Engineer: The target is an adenylate/guanylate cyclase domain-containing protein from a Chloroflexota bacterium.

Target: MSLPTGTVTFFFSDIEGSTRLIQQLGERYPDVLLAHHTVLRQALAEHGGSELRTEGDSFFIVFGSALDACSGAAAAQQALQSHAWPEGGRVQVRIGLHTGEATLVGNEYLGLDVHRRCSSRKRRARSSITCFHPA

Starting minibinder: ELDLFPPPEGDVVFDPNSYIEIELPGDYRIYLQVKGDKVLIRDDDKPYIFDFDDFPLFIAEILEA

Analyst: All structures and outcomes here are a model's predictions, unverified by measurement.

Engineer: The first design is D15N/S18G/Y19F/E23K. Binder D15 forms a salt bridge with target R90, S18 grazes the surface, and Y19 and E23 pair backbones with the target's V93–L97 strand. What is the call: keep, cut, or indifferent?

Analyst: Cut; predicted binding worsens greatly, and no reliable pose emerges. Losing the salt bridge may contribute, but the changes cannot be separated.

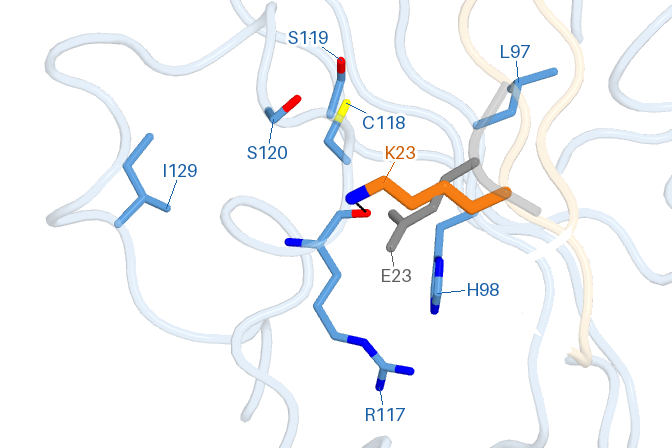
E23K near target L97 and H98, with the old side chain gray, the new one orange and target residues blue. The close-ups each come from a single predicted structure, whose polar contacts are dashed; only those that persist from model to model count as bonds in the text.

Engineer: In the parent, D15 and N17 touch target Q92, Y19 lies against target R94, and F55 rests on target C70 and A74. Would D15S/N17L/Y19W/F55H raise or lower binding?

Analyst: Lower it sharply, most likely. The model cannot place this binder confidently. Removing D15's charge and putting polar histidine against a nonpolar patch are both possible costs.

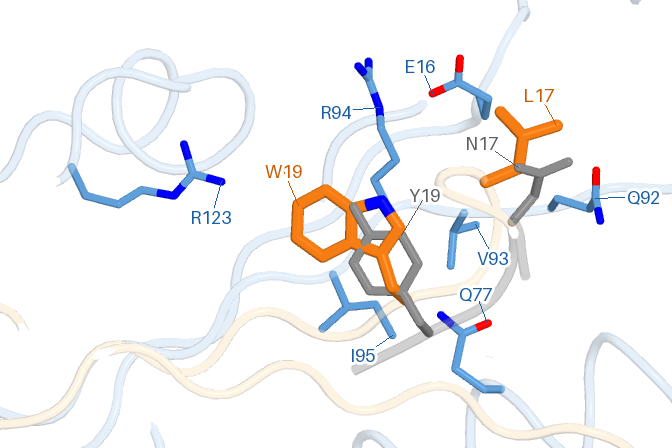
Y19W and N17L beside target E16, Q92 and R94.

Engineer: Binder E21 and E23 pair with the target strand, R29 touches target I129, and helix residue F52 covers target A74, A75 and Q78. Is E21G/E23R/R29Y/F52H harmful or helpful?

Analyst: Harmful, by prediction. The pairing survives in a shifted pose and R23 reaches target H98, but Y29 loses I129 and H52 keeps only A74. Reduced packing or a strand loosened by glycine could be responsible.

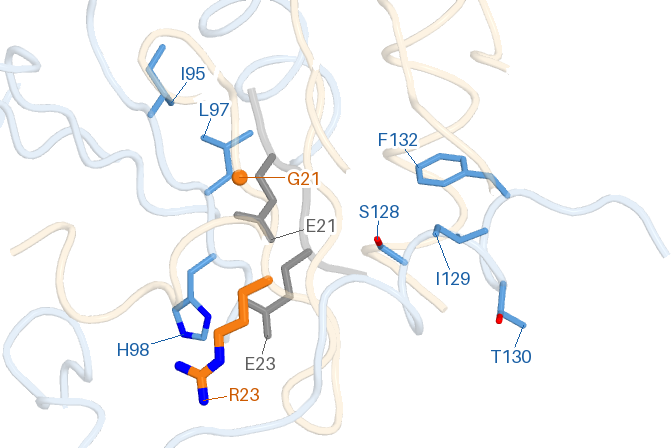
E23R and E21G along target I95, L97 and H98.

Engineer: Binder E21 hydrogen-bonds to target I95 and L97 through its backbone. Could E21V alone weaken the interaction?

Analyst: Unlikely; predicted binding stays similar, so the parent stands. The pose shifts, but valine makes the same bonds, which presumably have no need of glutamate's side chain.

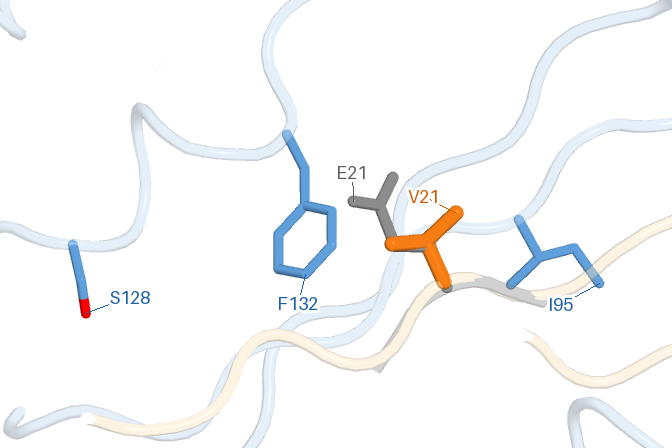
E21V near target I95, S128 and F132.

Engineer: Next is N17A/Y19L/E21V/D27G. Binder N17 touches target E16 and Q92, Y19 and E21 pair with the target strand, and D27 grazes target I129. Should this design keep, gain or lose binding?

Analyst: It is predicted to lose binding. A17 gives up E16, and L19 holds target I95 but loses Q77, V93 and R94. New contacts with target T99 apparently do not compensate for that loosened end of the strand.

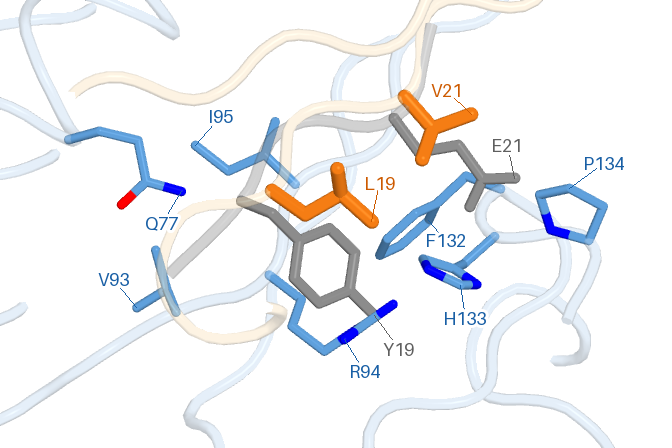
E21V and Y19L beside target V93, R94 and I95.

Engineer: V34, on the binder's second strand, sits against target helix residues A74, Q77 and Q78. Give me a call on V34L: keep, cut, or indifferent?

Analyst: Cut; modelled binding is far worse, with no dependable pose. Leucine is also hydrophobic, so its greater length or different branching probably fits badly here.

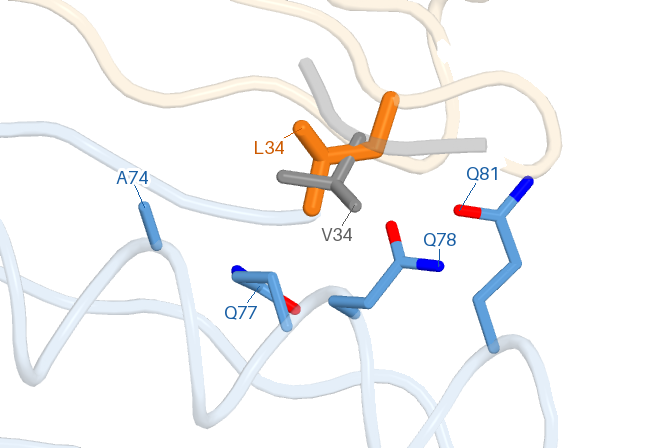
V34L against target A74, Q77, Q78 and Q81.

Engineer: Binder I20 nestles between the target's helix, at A73, A74 and Q77, and its strand, at I95 and L97. Would I20F raise or lower binding?

Analyst: Lower it greatly, the model predicts, and the binder's placement becomes uncertain. A rigid aromatic ring is probably too bulky for this groove.

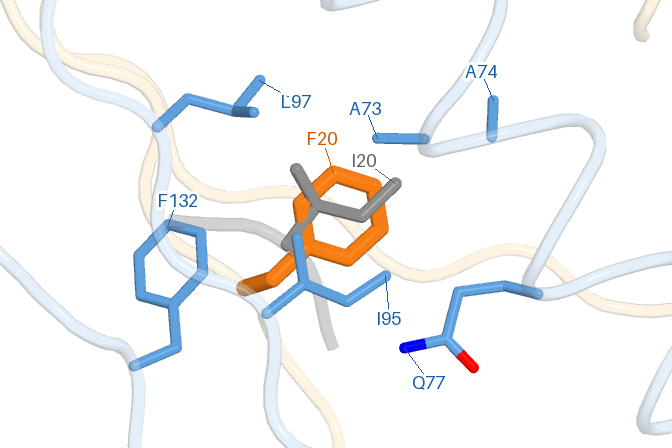
I20F among target A73, A74, Q77, I95 and L97.

Engineer: Is S18N/E21K/E23V/L24I harmful or helpful? The binder's glutamates pair backbones with the target, while S18 only brushes it and L24 has no lasting contact.

Analyst: Very harmful in the prediction, leaving no trustworthy pose. These side chains could all support backbone pairing, so the contacts do not explain the result.

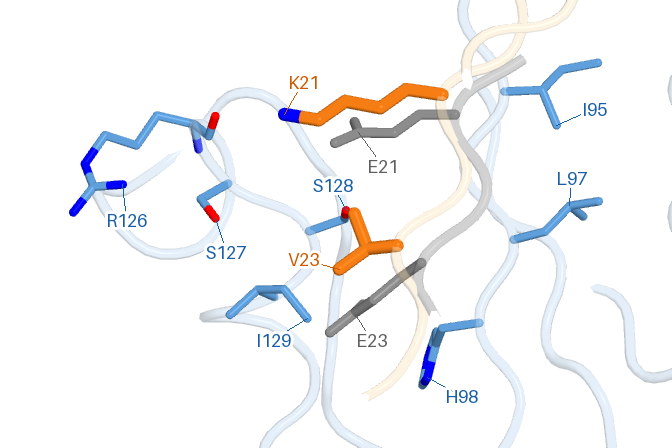
E23V and E21K near target I95, L97 and H98, with the variant overlaid on the parent's pose.

Engineer: I22, on the binder's first strand, presses against target C70 and L97. Could I22A weaken the interaction?

Analyst: Unlikely; it is predicted to strengthen it, and this design becomes the parent. A22 keeps only L97, but the pose shifts: binder E23 adds backbone bonding to target T99, and binder P25 meets target A66. The smaller side chain may let the strands settle together over a longer stretch.

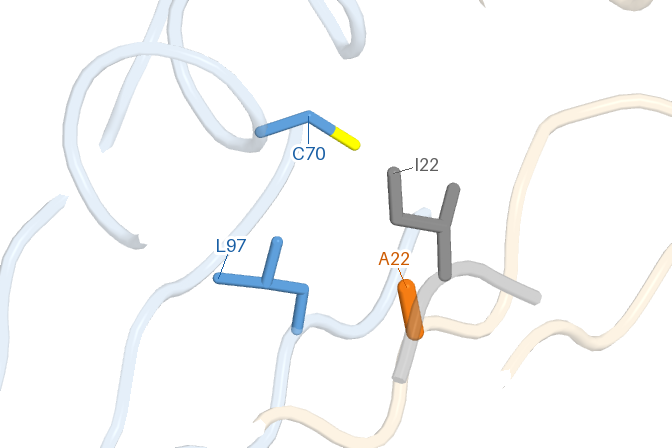
I22A beside target C70 and L97.

Engineer: Now I20M/A22F/G26Y/F58L. Binder I20 fills the groove and A22 touches target L97, while G26 and F58 make no steady contact. Is this expected to keep, gain or lose binding?

Analyst: It is expected to lose a great deal, with no convincing pose. Phenylalanine may undo the fit alanine allows, though methionine in the groove or the other changes could also matter.

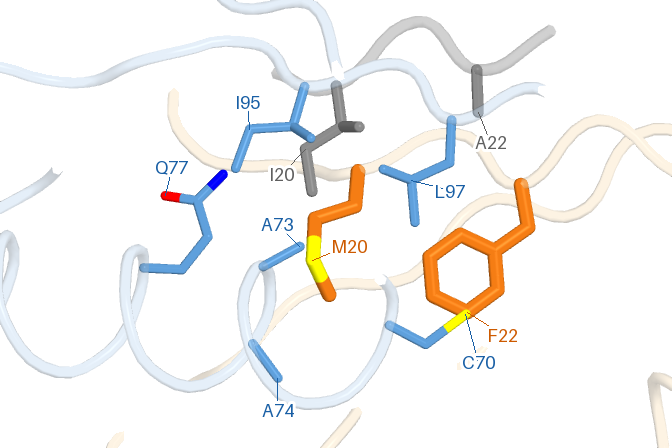
I20M and A22F near target C70, A74, I95 and L97.

Engineer: In Y28F/R42Q/Y48F/F55L, the only firm contact at stake is binder F55's, against target C70 and A74. Keep, cut, or indifferent?

Analyst: Indifferent; predicted binding is flat, and the parent stays. The pose moves and L55 merely skims the target helix, suggesting that the aromatic ring is dispensable.

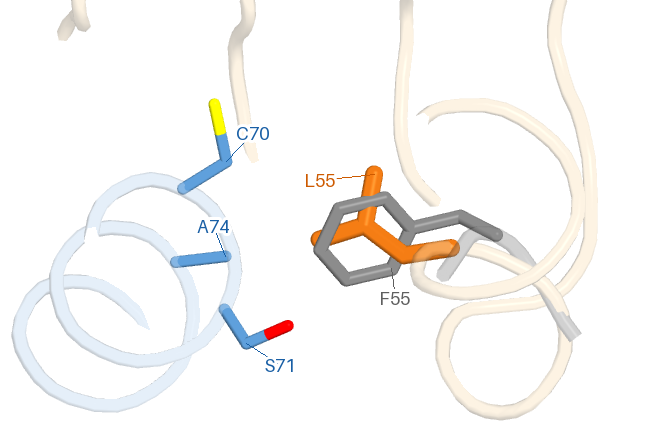
F55L facing target C70, S71 and A74.

Engineer: Binder loop residue N17 lies against target E16 and Q92. Relative to the parent, would N17K raise or lower binding?

Analyst: Neither; computed binding is about the same, so it is not adopted. Lysine touches the same residues in a shifted pose. No salt bridge with E16 appears, which may be why the charge adds little.

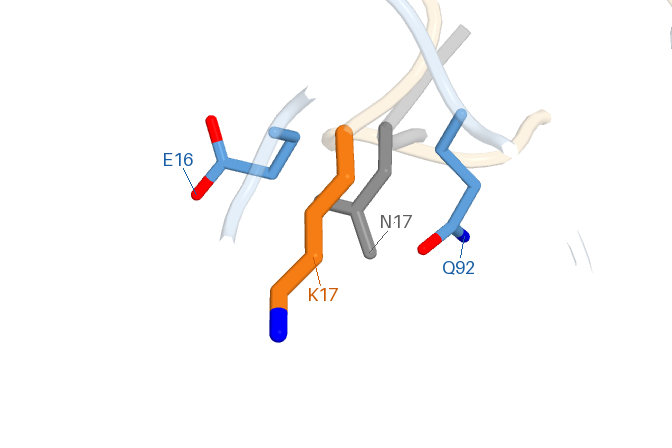
N17K beside target E16 and Q92.

Engineer: Binder V34 leans on the target helix, its backbone bonded to target Q81. Is V34H harmful or helpful?

Analyst: Strongly harmful, by prediction, with no settled pose. As with leucine, a larger side chain seems not to fit, and histidine adds polarity too.

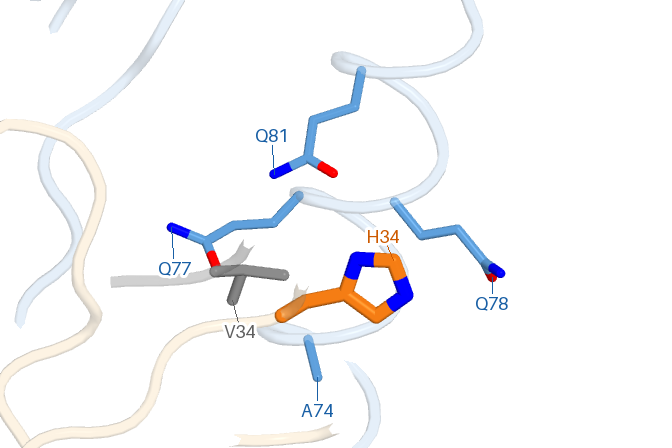
V34H against target A74, Q77, Q78 and Q81.

Engineer: Could V34E/K46R/Y48F/F52Q weaken the interaction? Binder V34 and F52 both cover target A74 and Q78, while K46 and Y48 have no stable contact.

Analyst: Yes, it is predicted to weaken it severely, and the pose is unresolved. Making both hydrophobic contacts polar plausibly spoils packing on the helix, though neither change is isolated.

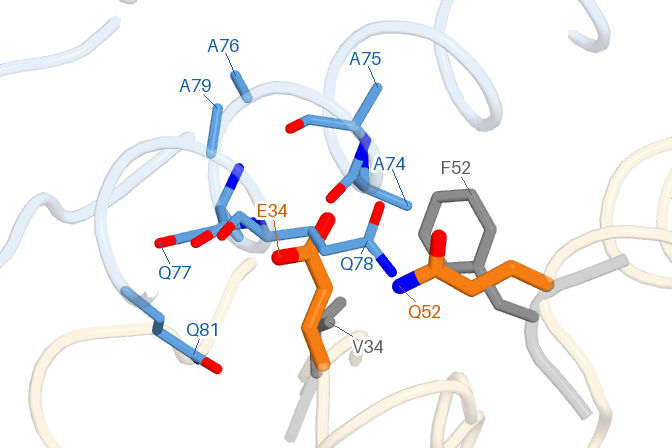
V34E and F52Q near target A74, Q77 and Q78, with the variant overlaid on the parent's pose.

Engineer: Next comes A22L/D27V/V34A/K35G. Binder A22 touches target L97, V34 sits on the target helix, K35 brushes target Q81, and D27 has no steady partner. Does it keep, gain or lose binding?

Analyst: It is predicted to lose heavily. L22 reaches target C70 and V27 meets target I129, but A34 nearly leaves the helix, and binder P25 loses target A66 and T99 as the pose shifts. Too much bulk at 22 and too little at 34 is one reading.

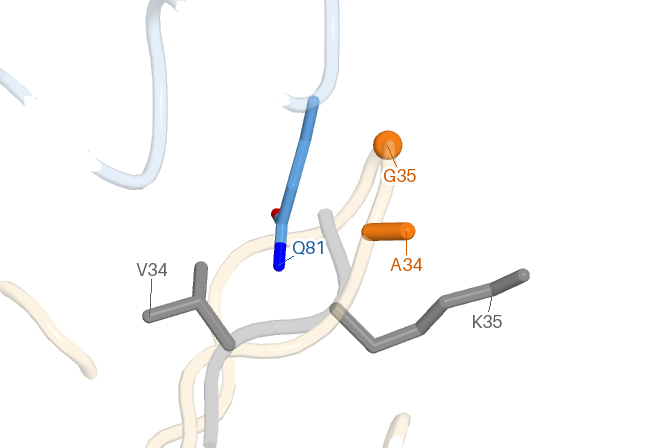
V34A and K35G near target Q81, with the parent overlaid on the new pose.

Engineer: Now N17K/E21V/F55L/P56R. Binder N17 touches target E16 and Q92, E21 pairs with the target strand, F55 covers target C70 and A74, and P56 grazes target L67 and S71. Keep, cut, or indifferent?

Analyst: Keep; predicted binding improves, making this the parent. R56 lies against L67, hydrogen-bonds to S71 and forms a salt bridge with target D68, while binder L32 gains C70. V21 and K17 retain their contacts, although K17 nears the like-charged target R20, and L55 touches only lightly. The other changes appear in earlier neutral designs, so arginine's contacts are a plausible explanation, but no design tests it alone.

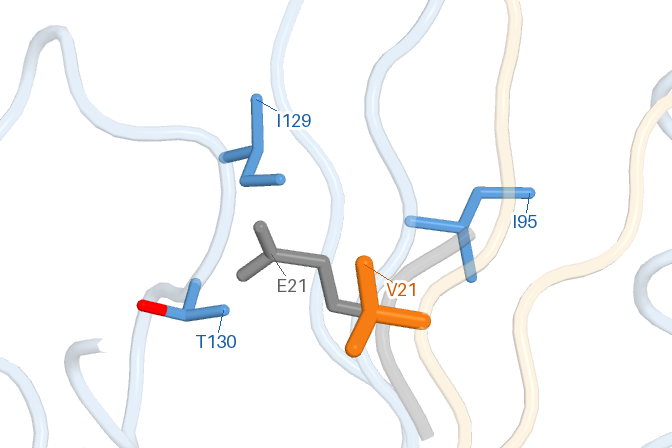
E21V near target I95, I129 and T130.

Engineer: Binder E23 pairs its backbone with target L97 and T99. Would E23D raise or lower binding?

Analyst: Neither; predicted binding is essentially unchanged, and the parent stays. D23 keeps the pairing and adds a hydrogen bond to target H98, while binder L32 loses target C70. The gain and loss may cancel.

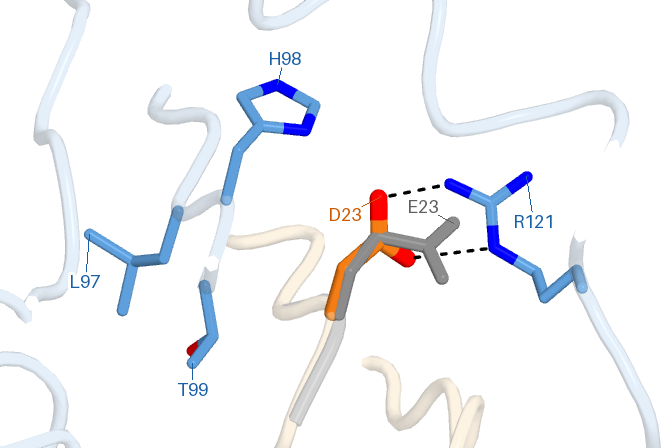
E23D beside target L97, H98 and T99, with the parent overlaid on the new pose.

Engineer: Binder Y19 rests on target R94, with backbone bonds to target Q77, V93 and I95. Is Y19D harmful or helpful?

Analyst: Harmful, the model predicts. D19 loses V93 and R94, and binder K17 loses target Q92, despite some gains elsewhere. Aspartate offers little packing surface and suits strands poorly, so this end probably frays.

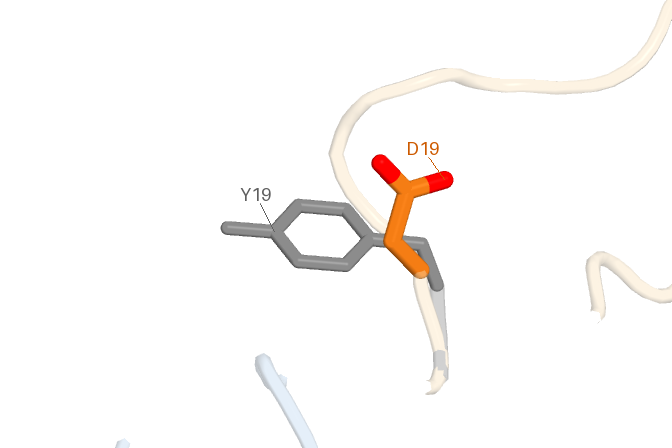
Y19D, with the parent overlaid on the new pose and no target residue close enough to draw.

Engineer: Could I20Q/L24N/P25D/F52Y weaken the interaction? Binder I20 occupies the groove, L24 skims the surface, P25 touches target T99, and F52 covers the target helix.

Analyst: Yes, predicted binding falls steeply, with no credible pose. Polar glutamine in a largely hydrophobic groove is a reasonable suspect, but the other changes may contribute.

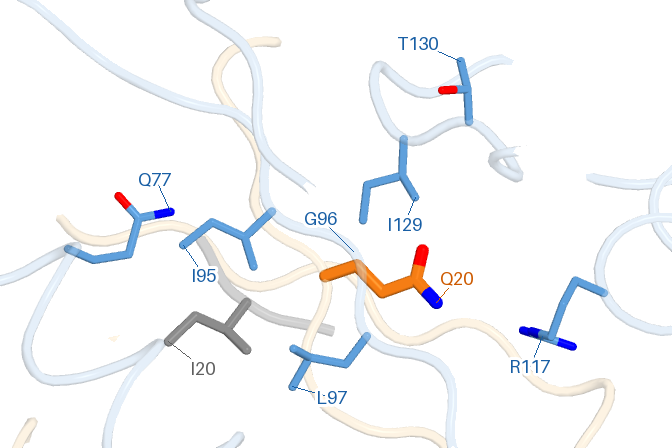
I20Q near target Q77, I95 and L97.

Engineer: Which design is best overall?

Analyst: The one carrying N17K/E21V/I22A/F55L/P56R. It has a confidently modelled interface and is predicted to bind far better than the start.

Final sequence: ELDLFPPPEGDVVFDPKSYIVAELPGDYRIYLQVKGDKVLIRDDDKPYIFDFDDLRLFIAEILEA

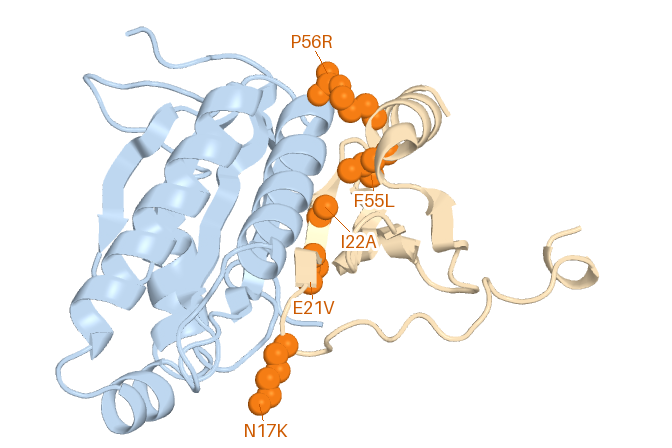
The final complex, with the target pale blue, the binder pale orange and side chains that differ from the start as orange spheres.

Engineer: What does this target want from a binder?

Analyst: The predictions favor a binder strand, positions 19 to 23, paired with target V93 through T99. Along it, they favor tyrosine at 19 against target R94, isoleucine at 20 in the groove, and small alanine at 22. Positions 21 and 23 work mainly through their backbones, accepting valine and aspartate respectively in place of glutamate.

Against the target helix, they favor compact V34 and hydrophobic F52, with R56 facing target D68, although the evidence for 52 and 56 comes only from combined changes. Binder position 17 tolerates lysine, and 55 tolerates leucine.

They disfavor aspartate at 19, phenylalanine at 20 and larger side chains at 34. Less certainly, they also argue against restoring bulk at 22, shrinking 34, or making 20 or 52 polar.